# Reading a Helical Binder Against a DUF4326 Protein, Round by Round

The surface covered here has two characters. One part is the outer face of a helix, where greasy and aromatic side chains sit among acidic ones. The other is a neighbouring group of strands and a loop, with small polar residues, a tryptophan and an arginine. The target is the DUF4326 domain-containing protein from Mycobacteroides abscessus, and the sequence shown may be one domain of it. The binder is a minibinder of 63 residues built from three helices.

Every structure and every binding outcome described below is a computed prediction; nothing was measured in a laboratory.

Target sequence: MSEPKRIQMTRKEPWRHLHPAAIIVARPTKWGNPCRIGSVIHCSSAGKSWTRRMTAEDAVSYFEIDLRNDLLPFRIADVQAELAGHDLACWCRLEDEHGNRVPCHADVLLEIANQSCAAPNPAVR

Starting binder sequence: GEDEEEETAFAFAEYYFQRILRLPRERARALFRYLYEYFRRRGHLGAFIWMYLEYLRARRRRQ

A model of the two together, with the target as the first chain:
Amino acid sequence: MSEPKRIQMTRKEPWRHLHPAAIIVARPTKWGNPCRIGSVIHCSSAGKSWTRRMTAEDAVSYFEIDLRNDLLPFRIADVQAELAGHDLACWCRLEDEHGNRVPCHADVLLEIANQSCAAPNPAVR
Amino acid sequence: GEDEEEETAFAFAEYYFQRILRLPRERARALFRYLYEYFRRRGHLGAFIWMYLEYLRARRRRQ
């Protein structure tokens, strides 16, 4: 029995045939991350202003915070009900040119969808 | 580096305070508590509190 995993969508391989039960979590599906890597973030503090480019780590952090605080068009319960047990497909590379893992919001969805519930009242929303 | 981590913390704080302003009171309090703990765990609580105080000052100046 294999654990659900992240699948890279690529035209170079028949990923859909290899993973027929995978669910696409990239935009424009409802599961897509509204935060775009490389977009400009405008910051200000203590009379100082600067800009920052959104990194992959930033985008994933924003996604997790938004999901855990009901700021997305779907909830944790939806993730668990619809994505549990499924491989999740997105355009993001799995690894960079150095072999390091590339973070993706699909990682957050995998974790939340397949997390065991330990709460005394299992119907918590 | 450390300056980049601090800039990230300020950017996250500013982004979410703008969201807090548009939320109903109960949800805004929940998000505030989550962010407080989020920044505390990462050693950036100062950035979070500073942004909250700047928000309060800006709000007062407009009244």
């Amino acid at each position: 029995m294999s654990e659900p995993k992240r699948i890279q969508m690529t035209r170079k391989e028949p990923w859909r045939h290899l993973h027929p039960a995978a669910i696409i979590v990239a935009r424009p599906t409802k599961w897509g991350n509204p935060c775009r890597i490389g977009s400009v973030i405008h910051c200000s503090s203590a009379g100082k202003s600067w800009t920052r480019r959104m990194t992959a780590e930033d985008a994933v952090s924003y996604f997790e915070i938004d999901l855990r605080n009901d700021l997305l068009p779907f909830r944790i319960a939806d993730v668990q009900a619809e994505l549990a047990g499924h491989d999740l497909a997105c355009w993001c590379r799995l690894e960079d040119e150095h072999g390091n893992r590339v973070p993706c919001h699909a990682d957050v969805l995998l974790e939340i969808a397949n997390q065991s519930c330990a709460a005394p009242n299992p119907a918590v929303r | 580096g450390e300056d980049e981590e601090e800039e990230t913390a300020f950017a996250f704080a500013e982004y979410y305070f703008q969201r807090i302003l548009r939320l109903p009171r109960e949800r805004a309090r929940a998000l505030f508590r989550y962010l407080y703990e989020y920044f505390r765990r990462r050693g950036h609580l100062g950035a979070f509190i500073w942004m909250y105080l700047e928000y309060l000052r800006a709000r007062r100046r407009r009244q």

In the starting model, the binder's first helix does most of the work. Its Phe12, Tyr15 and Tyr16 lie along the target helix around Tyr62 and Ile65, while Glu7, Thr8, Phe10 and Glu14 face the strands. The second helix adds Arg27, Leu31, Tyr34, Leu35 and Tyr38 near the far end of the target helix, and Trp50 on the third helix reaches Ser45 and Ala46. Each round below changes the parent sequence, meaning the best design so far.

## Round 1: Glu7 to Tyr, Arg27 to Glu

Glu7 to Tyr and Arg27 to Glu are made together, and predicted binding is greatly reduced. The parent sequence stays as it is. Before the change, the binder's Glu7 rests against the target's Trp50, and its Arg27 hydrogen-bonds to the backbone of the target's Asn69 and Asp70. Afterwards the model no longer places the binder reliably, so the new contacts cannot be read. Glu27 would bring a negative charge close to the acidic Asp70, which probably hurts, but the pair cannot be separated.

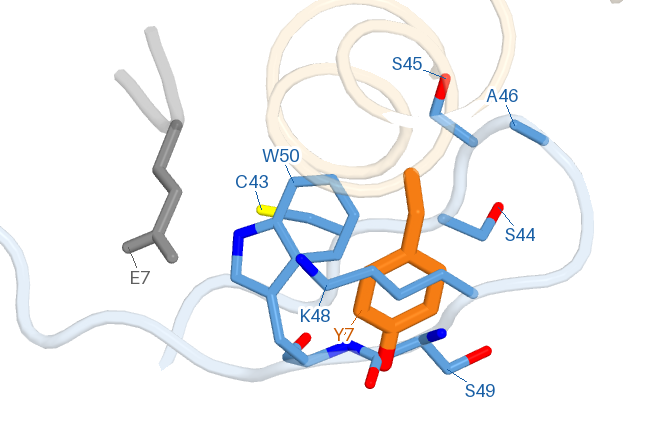
Glu7 to Tyr on the binder, old side chain gray and new one orange, laid onto the earlier pose near the target's Ser45 and Trp50 in blue. Dashes in these pictures mark polar contacts in a single prediction; only those that persist from model to model count as bonds in the text.

## Round 2: Tyr16 to Phe

Tyr16 to Phe removes a single hydroxyl group. Predicted binding is greatly reduced, and the parent sequence is kept. In the parent, the binder's Tyr16 lies in the middle of the first helix, in contact with the target's Tyr62 and Ile65. It also hydrogen-bonds to the backbone of Tyr62 and to Asp66. Phe keeps the aromatic ring but cannot make either hydrogen bond through its side chain, and the model loses its hold on where the binder sits. The likely inference is that the hydroxyl matters here, and not only the ring.

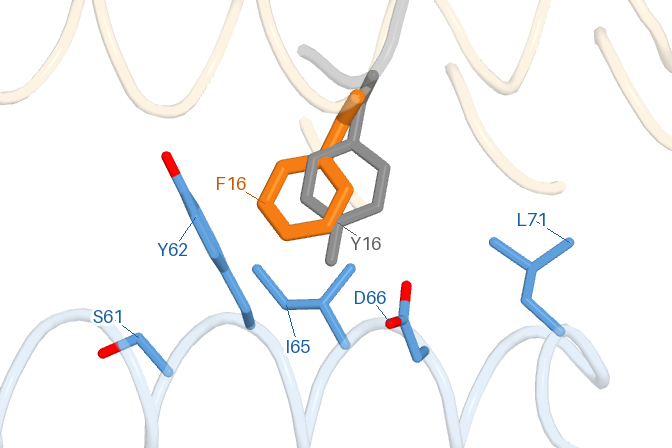
Tyr16 to Phe on the binder, beside the target's Tyr62, Ile65 and Asp66.

## Round 3: Tyr16 to Leu

At the same position, Tyr16 to Leu also leaves predicted binding greatly reduced, so the parent sequence does not change. Leu is greasy enough to sit near the target's Ile65, yet it has neither the ring nor the hydroxyl that Tyr16 offers to Tyr62 and Asp66. No dependable placement comes out of the model, so what Leu16 touches is unknown. Losing the polar group is the simplest explanation, and it agrees with the previous round.

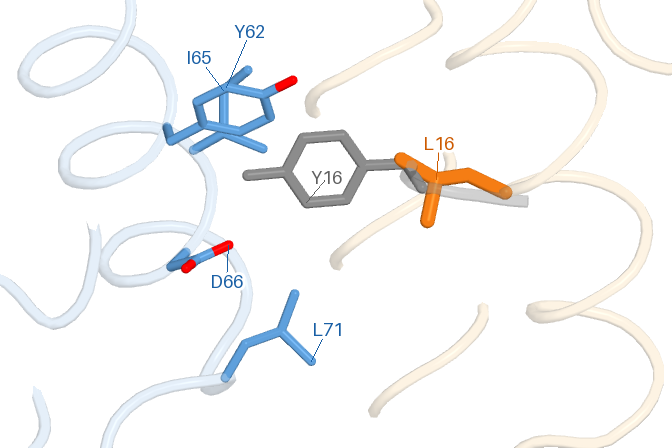
Tyr16 to Leu on the binder, laid onto the earlier pose beside the target's Tyr62, Ile65 and Asp66.

## Round 4: Phe10 to Tyr, Leu23 to Met

Phe10 to Tyr and Leu23 to Met arrive together, and predicted binding is greatly improved. Both replacements are carried forward in a new parent sequence. Tyr10, on the first helix, touches the target's Ser45 and Trp50 just as Phe10 did, and Met23, in the loop after that helix, still meets the target's Leu71. The binder's own Trp50 even loses its hydrogen bond to Ser45. The listed contacts therefore do not explain the gain, and it cannot be assigned to either replacement alone. What can be said is that both swaps preserve the general character of the side chain, aromatic in one case and greasy in the other.

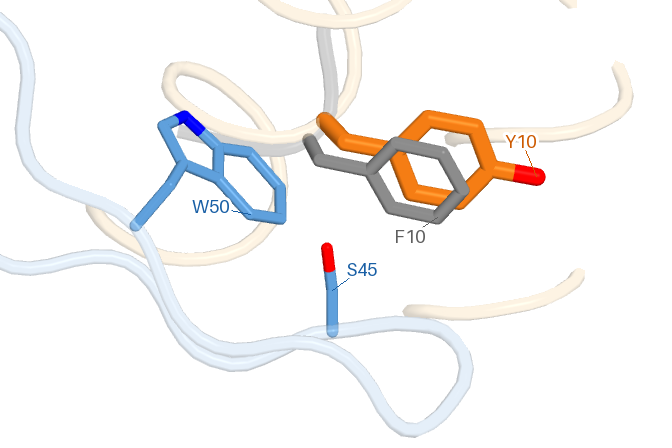
Phe10 to Tyr on the binder, beside the target's Ser45 and Trp50.

## Round 5: Tyr16 to Gln

Tyr16 to Gln puts a polar but non-aromatic side chain at the centre of the first helix. Predicted binding is greatly reduced, and the parent sequence from Round 4 stands. Gln can form hydrogen bonds in principle, but it lacks the ring that lies against the target's Tyr62 and Ile65. Once again the modelled complex is too uncertain to show new contacts. Phe, Leu and Gln each keep at most part of what Tyr provides, which suggests that ring and hydroxyl are needed together.

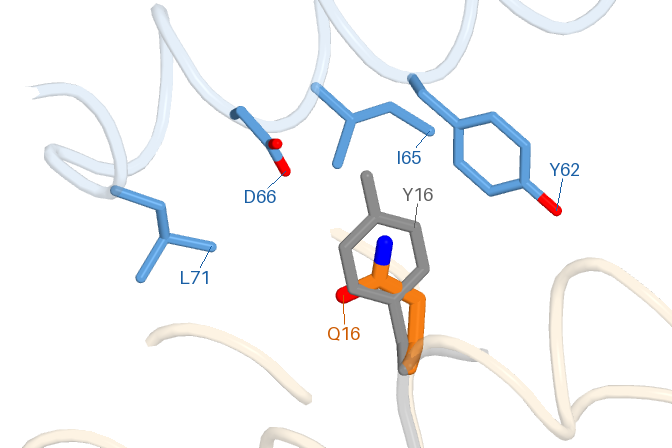
Tyr16 to Gln on the binder, laid onto the earlier pose beside the target's Tyr62, Ile65 and Asp66.

## Round 6: Arg19 to Met

With Arg19 to Met, a positive charge near the end of the first helix is exchanged for a flexible, uncharged side chain. Predicted binding is greatly reduced; the parent sequence is retained. Arg19 forms a salt bridge with the target's Asp66 and also lies against Leu71. Met could still suit Leu71, but it has no charge to pair with Asp66, and this is the probable cost. The model gives no trustworthy position for the variant.

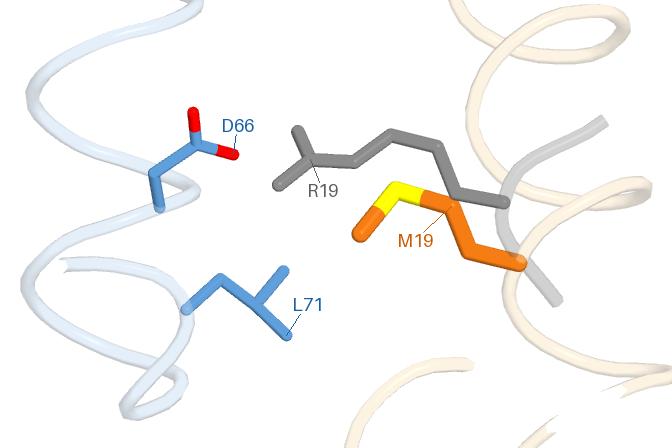
Arg19 to Met on the binder, beside the target's Asp66 and Leu71.

## Round 7: Tyr34 to Thr, Leu35 to Thr

Tyr34 to Thr and Leu35 to Thr shorten two neighbouring side chains on the second helix. The outcome is greatly reduced predicted binding, and neither replacement is kept. In the parent, Tyr34 spreads over the target's Ile65, Arg68 and Asn69, while Leu35 presses on Ile65. Thr is smaller than either, so this patch probably loses much of its greasy contact. The variant's placement is unreliable, and the two positions cannot be judged separately here.

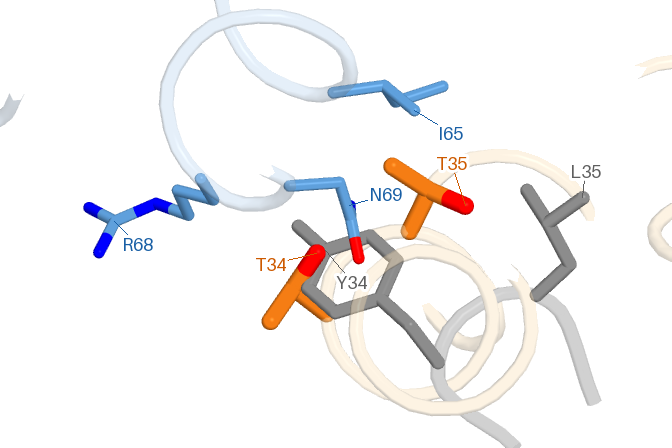
Tyr34 to Thr and Leu35 to Thr on the binder, laid onto the earlier pose beside the target's Ile65, Arg68 and Asn69.

## Round 8: Glu7 to Ile, Tyr38 to Leu

Glu7 to Ile and Tyr38 to Leu both introduce greasy side chains, and predicted binding is greatly reduced. The parent sequence does not change. On paper the direct contacts survive: Ile7 still touches the target's Trp50, and Leu38 still touches Ile65. The binder as a whole shifts, however. Its Thr8 no longer lies against Arg52, its Tyr10 leaves Trp50, and its Arg27 loses the hydrogen bond to the backbone of Asn69. Those losses elsewhere plausibly account for the result, though which replacement causes the shift is unclear.

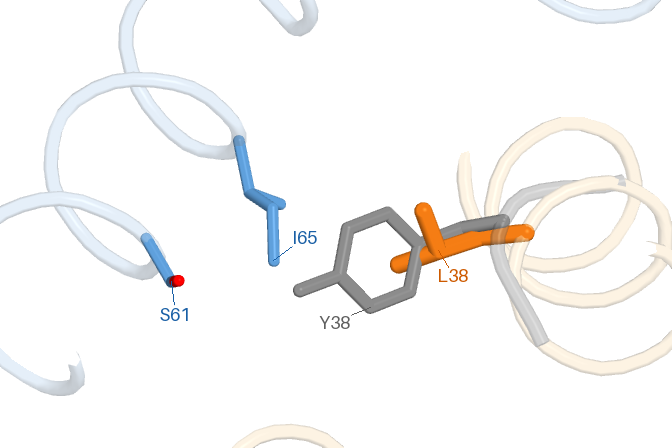
Tyr38 to Leu on the binder, beside the target's Ser61 and Ile65.

## Round 9: Phe12 to Met, Tyr38 to Arg

Phe12 to Met on the first helix is paired with Tyr38 to Arg on the second. Predicted binding is greatly reduced, leaving the parent sequence in place. Phe12 sits among the target's Asp58, Ser61, Tyr62 and Ile65, and Tyr38 rests on Ile65. The new complex is not placed with any certainty. A charged Arg is a poor match for greasy Ile65, which may be part of the trouble, but the round does not show how much Met12 contributes.

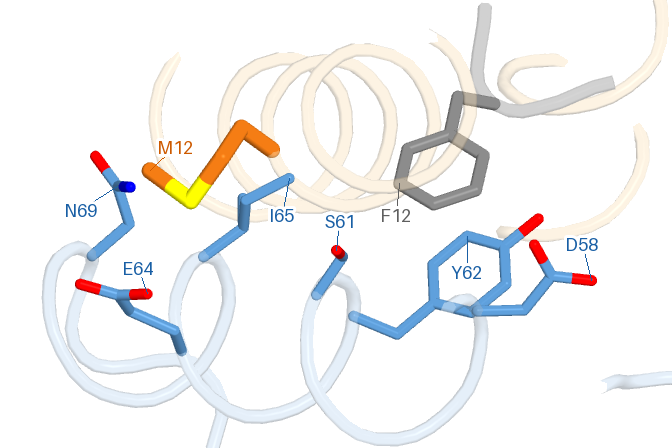
Phe12 to Met on the binder, laid onto the earlier pose beside the target's Asp58, Ser61, Tyr62 and Ile65.

## Round 10: Glu14 to Val, Tyr15 to Arg

Glu14 to Val and Tyr15 to Arg alter adjacent residues on the first helix. Predicted binding is greatly reduced, and the parent sequence remains. Glu14 touches the target's Cys43 and Ser44 and hydrogen-bonds to Ser44, through both its backbone and its side chain. Tyr15 lies against Tyr62. The side chain of Val cannot form hydrogen bonds, and Arg gives up an aromatic ring, so either change could be costly. The model offers no reliable contacts for the pair.

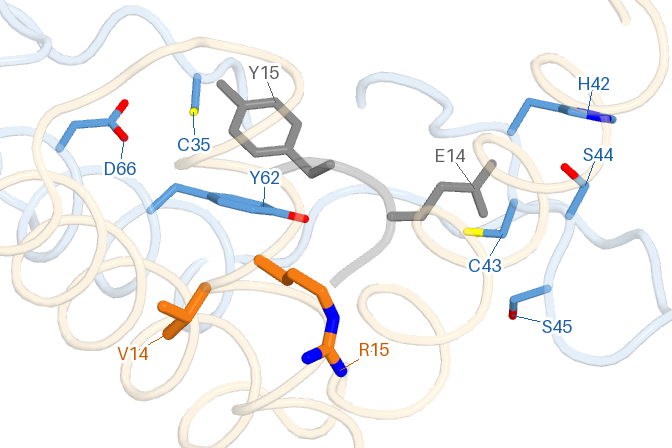
Glu14 to Val and Tyr15 to Arg on the binder, laid onto the earlier pose beside the target's Cys43, Ser44 and Tyr62.

## Round 11: Glu14 to Asn, Tyr15 to Lys

Glu14 to Asn and Tyr15 to Lys revisit the same two positions. Predicted binding is again greatly reduced, so neither is adopted. This time the contacts are visible. Asn14 stays against the target's Cys43 but hydrogen-bonds to the backbone of His42 instead of to Ser44. Lys15 still touches Tyr62 and gains a salt bridge with Asp66, while the backbone of the binder's Ala11 hydrogen-bonds to Tyr62. The binder's Thr8 loses its contact with Arg52. The new links evidently do not compensate, perhaps because the aromatic ring at position 15 is gone.

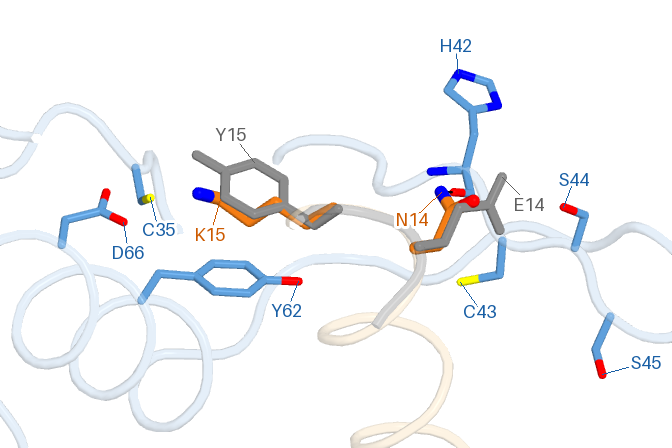
Glu14 to Asn and Tyr15 to Lys on the binder, beside the target's His42, Cys43, Tyr62 and Asp66.

## Round 12: Glu14 to Ser

Glu14 to Ser is made alone, and predicted binding is greatly improved. Ser14 joins the parent sequence. It still touches the target's Cys43 and still hydrogen-bonds to the backbone of Ser44, although the bond to the Ser44 side chain is gone. Nearby, the binder's Trp50 now touches Ser44, while its Arg19 no longer lies against Leu71. A likely reading is that a short, uncharged side chain fits this spot while keeping the backbone link, which Asn14 did not keep in the previous round.

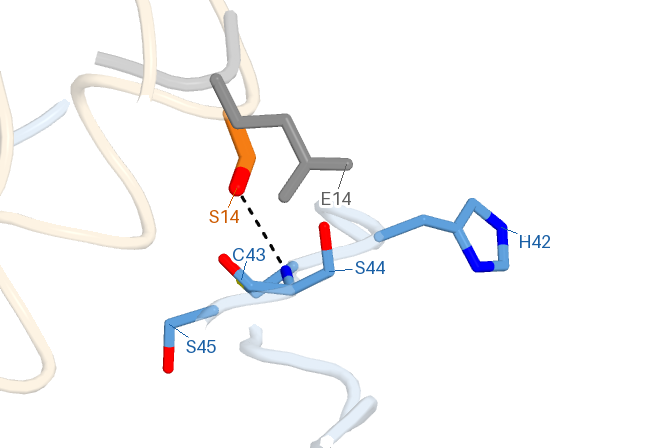
Glu14 to Ser on the binder, beside the target's His42, Cys43 and Ser44.

## Round 13: Tyr15 to Leu

Tyr15 to Leu tests this position by itself. Predicted binding is greatly reduced, and the parent sequence keeps its Tyr. Leu15 still touches the target's Tyr62, the same residue that Tyr15 meets, so the list of contacts alone does not explain the size of the loss. The clearest chemical difference is the missing aromatic ring, which may be what Tyr62 favors as a partner.

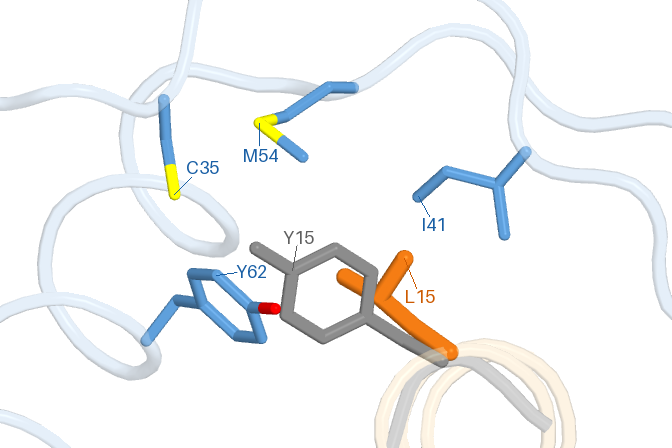
Tyr15 to Leu on the binder, beside the target's Ile41 and Tyr62.

## Round 14: Arg19 to Tyr

Arg19 to Tyr trades a positive charge for a large aromatic side chain. It leaves predicted binding greatly reduced, and Arg19 stays in the parent sequence. The salt bridge from Arg19 to the target's Asp66 disappears, and Tyr19 finds no lasting contact of its own. The binder's Met23 also lets go of Leu71. Like Met in Round 6, Tyr cannot supply the charge, which points to the salt bridge as the feature that matters.

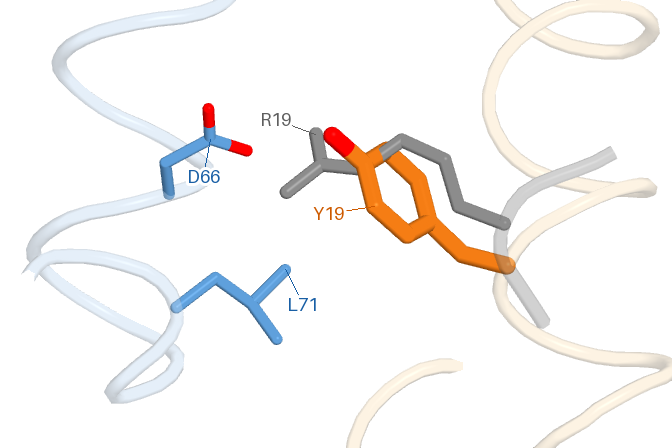
Arg19 to Tyr on the binder, beside the target's Asp66 and Leu71.

## Round 15: Tyr15 to Leu, Leu31 to Ile

Tyr15 to Leu returns, now with Leu31 to Ile on the second helix. Predicted binding is greatly reduced, and the parent sequence is unchanged. Leu15 touches the target's Tyr62 and Ile31 touches Asn69, as the original residues do. Since Leu15 alone gave a large loss in Round 13, it may account for this one too. The round therefore says little about Ile31, except that it does not rescue the design.

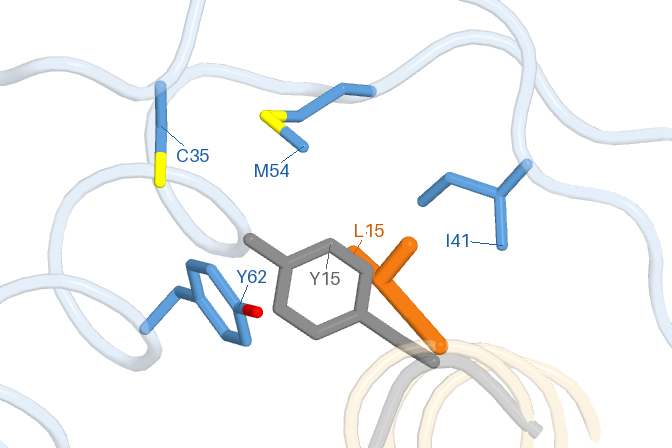
Tyr15 to Leu on the binder, beside the target's Ile41 and Tyr62.

## Round 16: Leu35 to Glu

Leu35 to Glu places a negative charge on the second helix where a greasy side chain meets the target's Ile65. Predicted binding is greatly reduced, and Leu35 is retained. The variant cannot be positioned reliably, so any new contact is unknown. Ile65 offers nothing to balance a charge, and that mismatch is the probable reason.

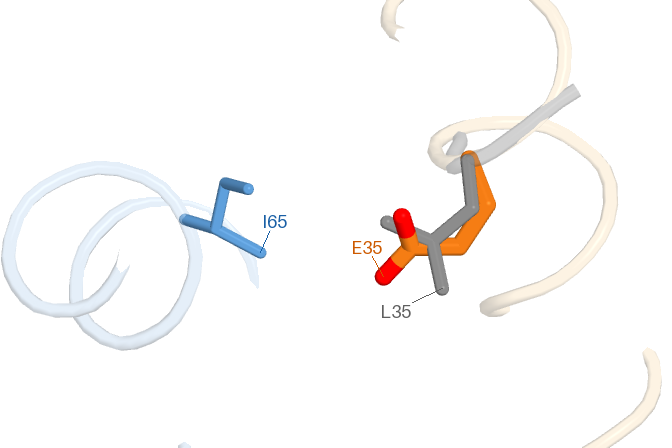
Leu35 to Glu on the binder, laid onto the earlier pose beside the target's Ile65.

## Round 17: Thr8 to Arg, Phe12 to Met

Thr8 to Arg and Phe12 to Met are made together on the first helix. Predicted binding is improved, plainly though less dramatically than in Rounds 4 and 12, and both enter the parent sequence. Thr8 had hydrogen-bonded to the target's Arg52. Arg8 sits near that like charge but forms salt bridges with Glu57 and Asp58. Met12 keeps its contact with Tyr62 and Ile65, gives up Ser61, and hydrogen-bonds to Tyr62 through its backbone. The binder's Glu4 and Glu7 both gain salt bridges with Arg52. The added charge pairing is a reasonable explanation, but the two replacements are not separated.

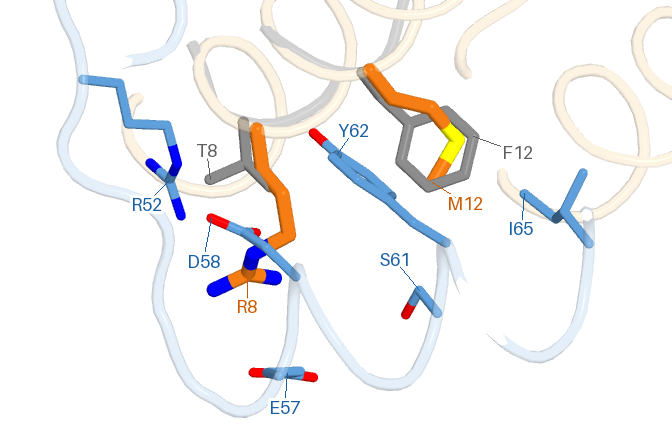
Thr8 to Arg and Phe12 to Met on the binder, beside the target's Arg52, Glu57, Asp58, Tyr62 and Ile65.

## The final design

The parent sequence after Round 17 is the overall best. It carries Arg8, Tyr10, Met12, Ser14 and Met23, and its predicted binding is greatly improved over the starting design.

Final binder sequence: GEDEEEERAYAMASYYFQRILRMPRERARALFRYLYEYFRRRGHLGAFIWMYLEYLRARRRRQ

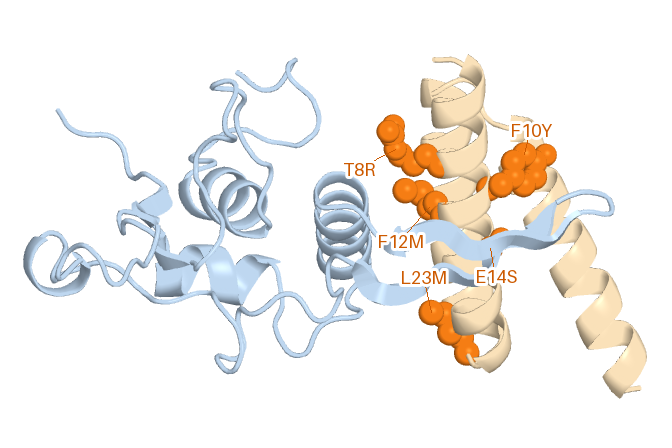
The whole final complex, target pale blue and binder pale orange, with the side chains that differ from the start as orange spheres.

## What this target wants from a binder

The predictions favor a first helix that meets the target's Tyr62, Ile65 and Asp66 with exact partners. Position 16 wants Tyr, with both ring and hydroxyl, since Phe, Leu and Gln all fail to replace it in the model. Position 15 also favors Tyr: Leu alone is costly, and Arg and Lys do poorly in pairs. Position 19 wants the positive charge of Arg opposite Asp66, and neither Met nor Tyr substitutes for it.

Toward the strands, a small polar Ser at position 14 suits the backbone of Ser44. Val and Asn came with changes at position 15, so their own effect stays open. Tyr10 and Met23 are favored as a pair. So are Arg8, near the acidic Glu57 and Asp58, and Met12; yet Met12 also appeared in a losing pair with Arg38, so its value may depend on its company. Glu4 and Glu7 are worth keeping near Arg52, though position 7 was changed only alongside others.

On the second helix, Leu35 should stay greasy against Ile65, and a charge there is best avoided. Tyr34, Tyr38 and Arg27 look worth preserving, with less certainty because each was tested only in a pair, while position 31 remains unresolved. Overall, the predictions favor keeping the aromatic and greasy contacts on the target helix, matching its acidic residues with positive charge, and checking that a replacement does not move the whole binder.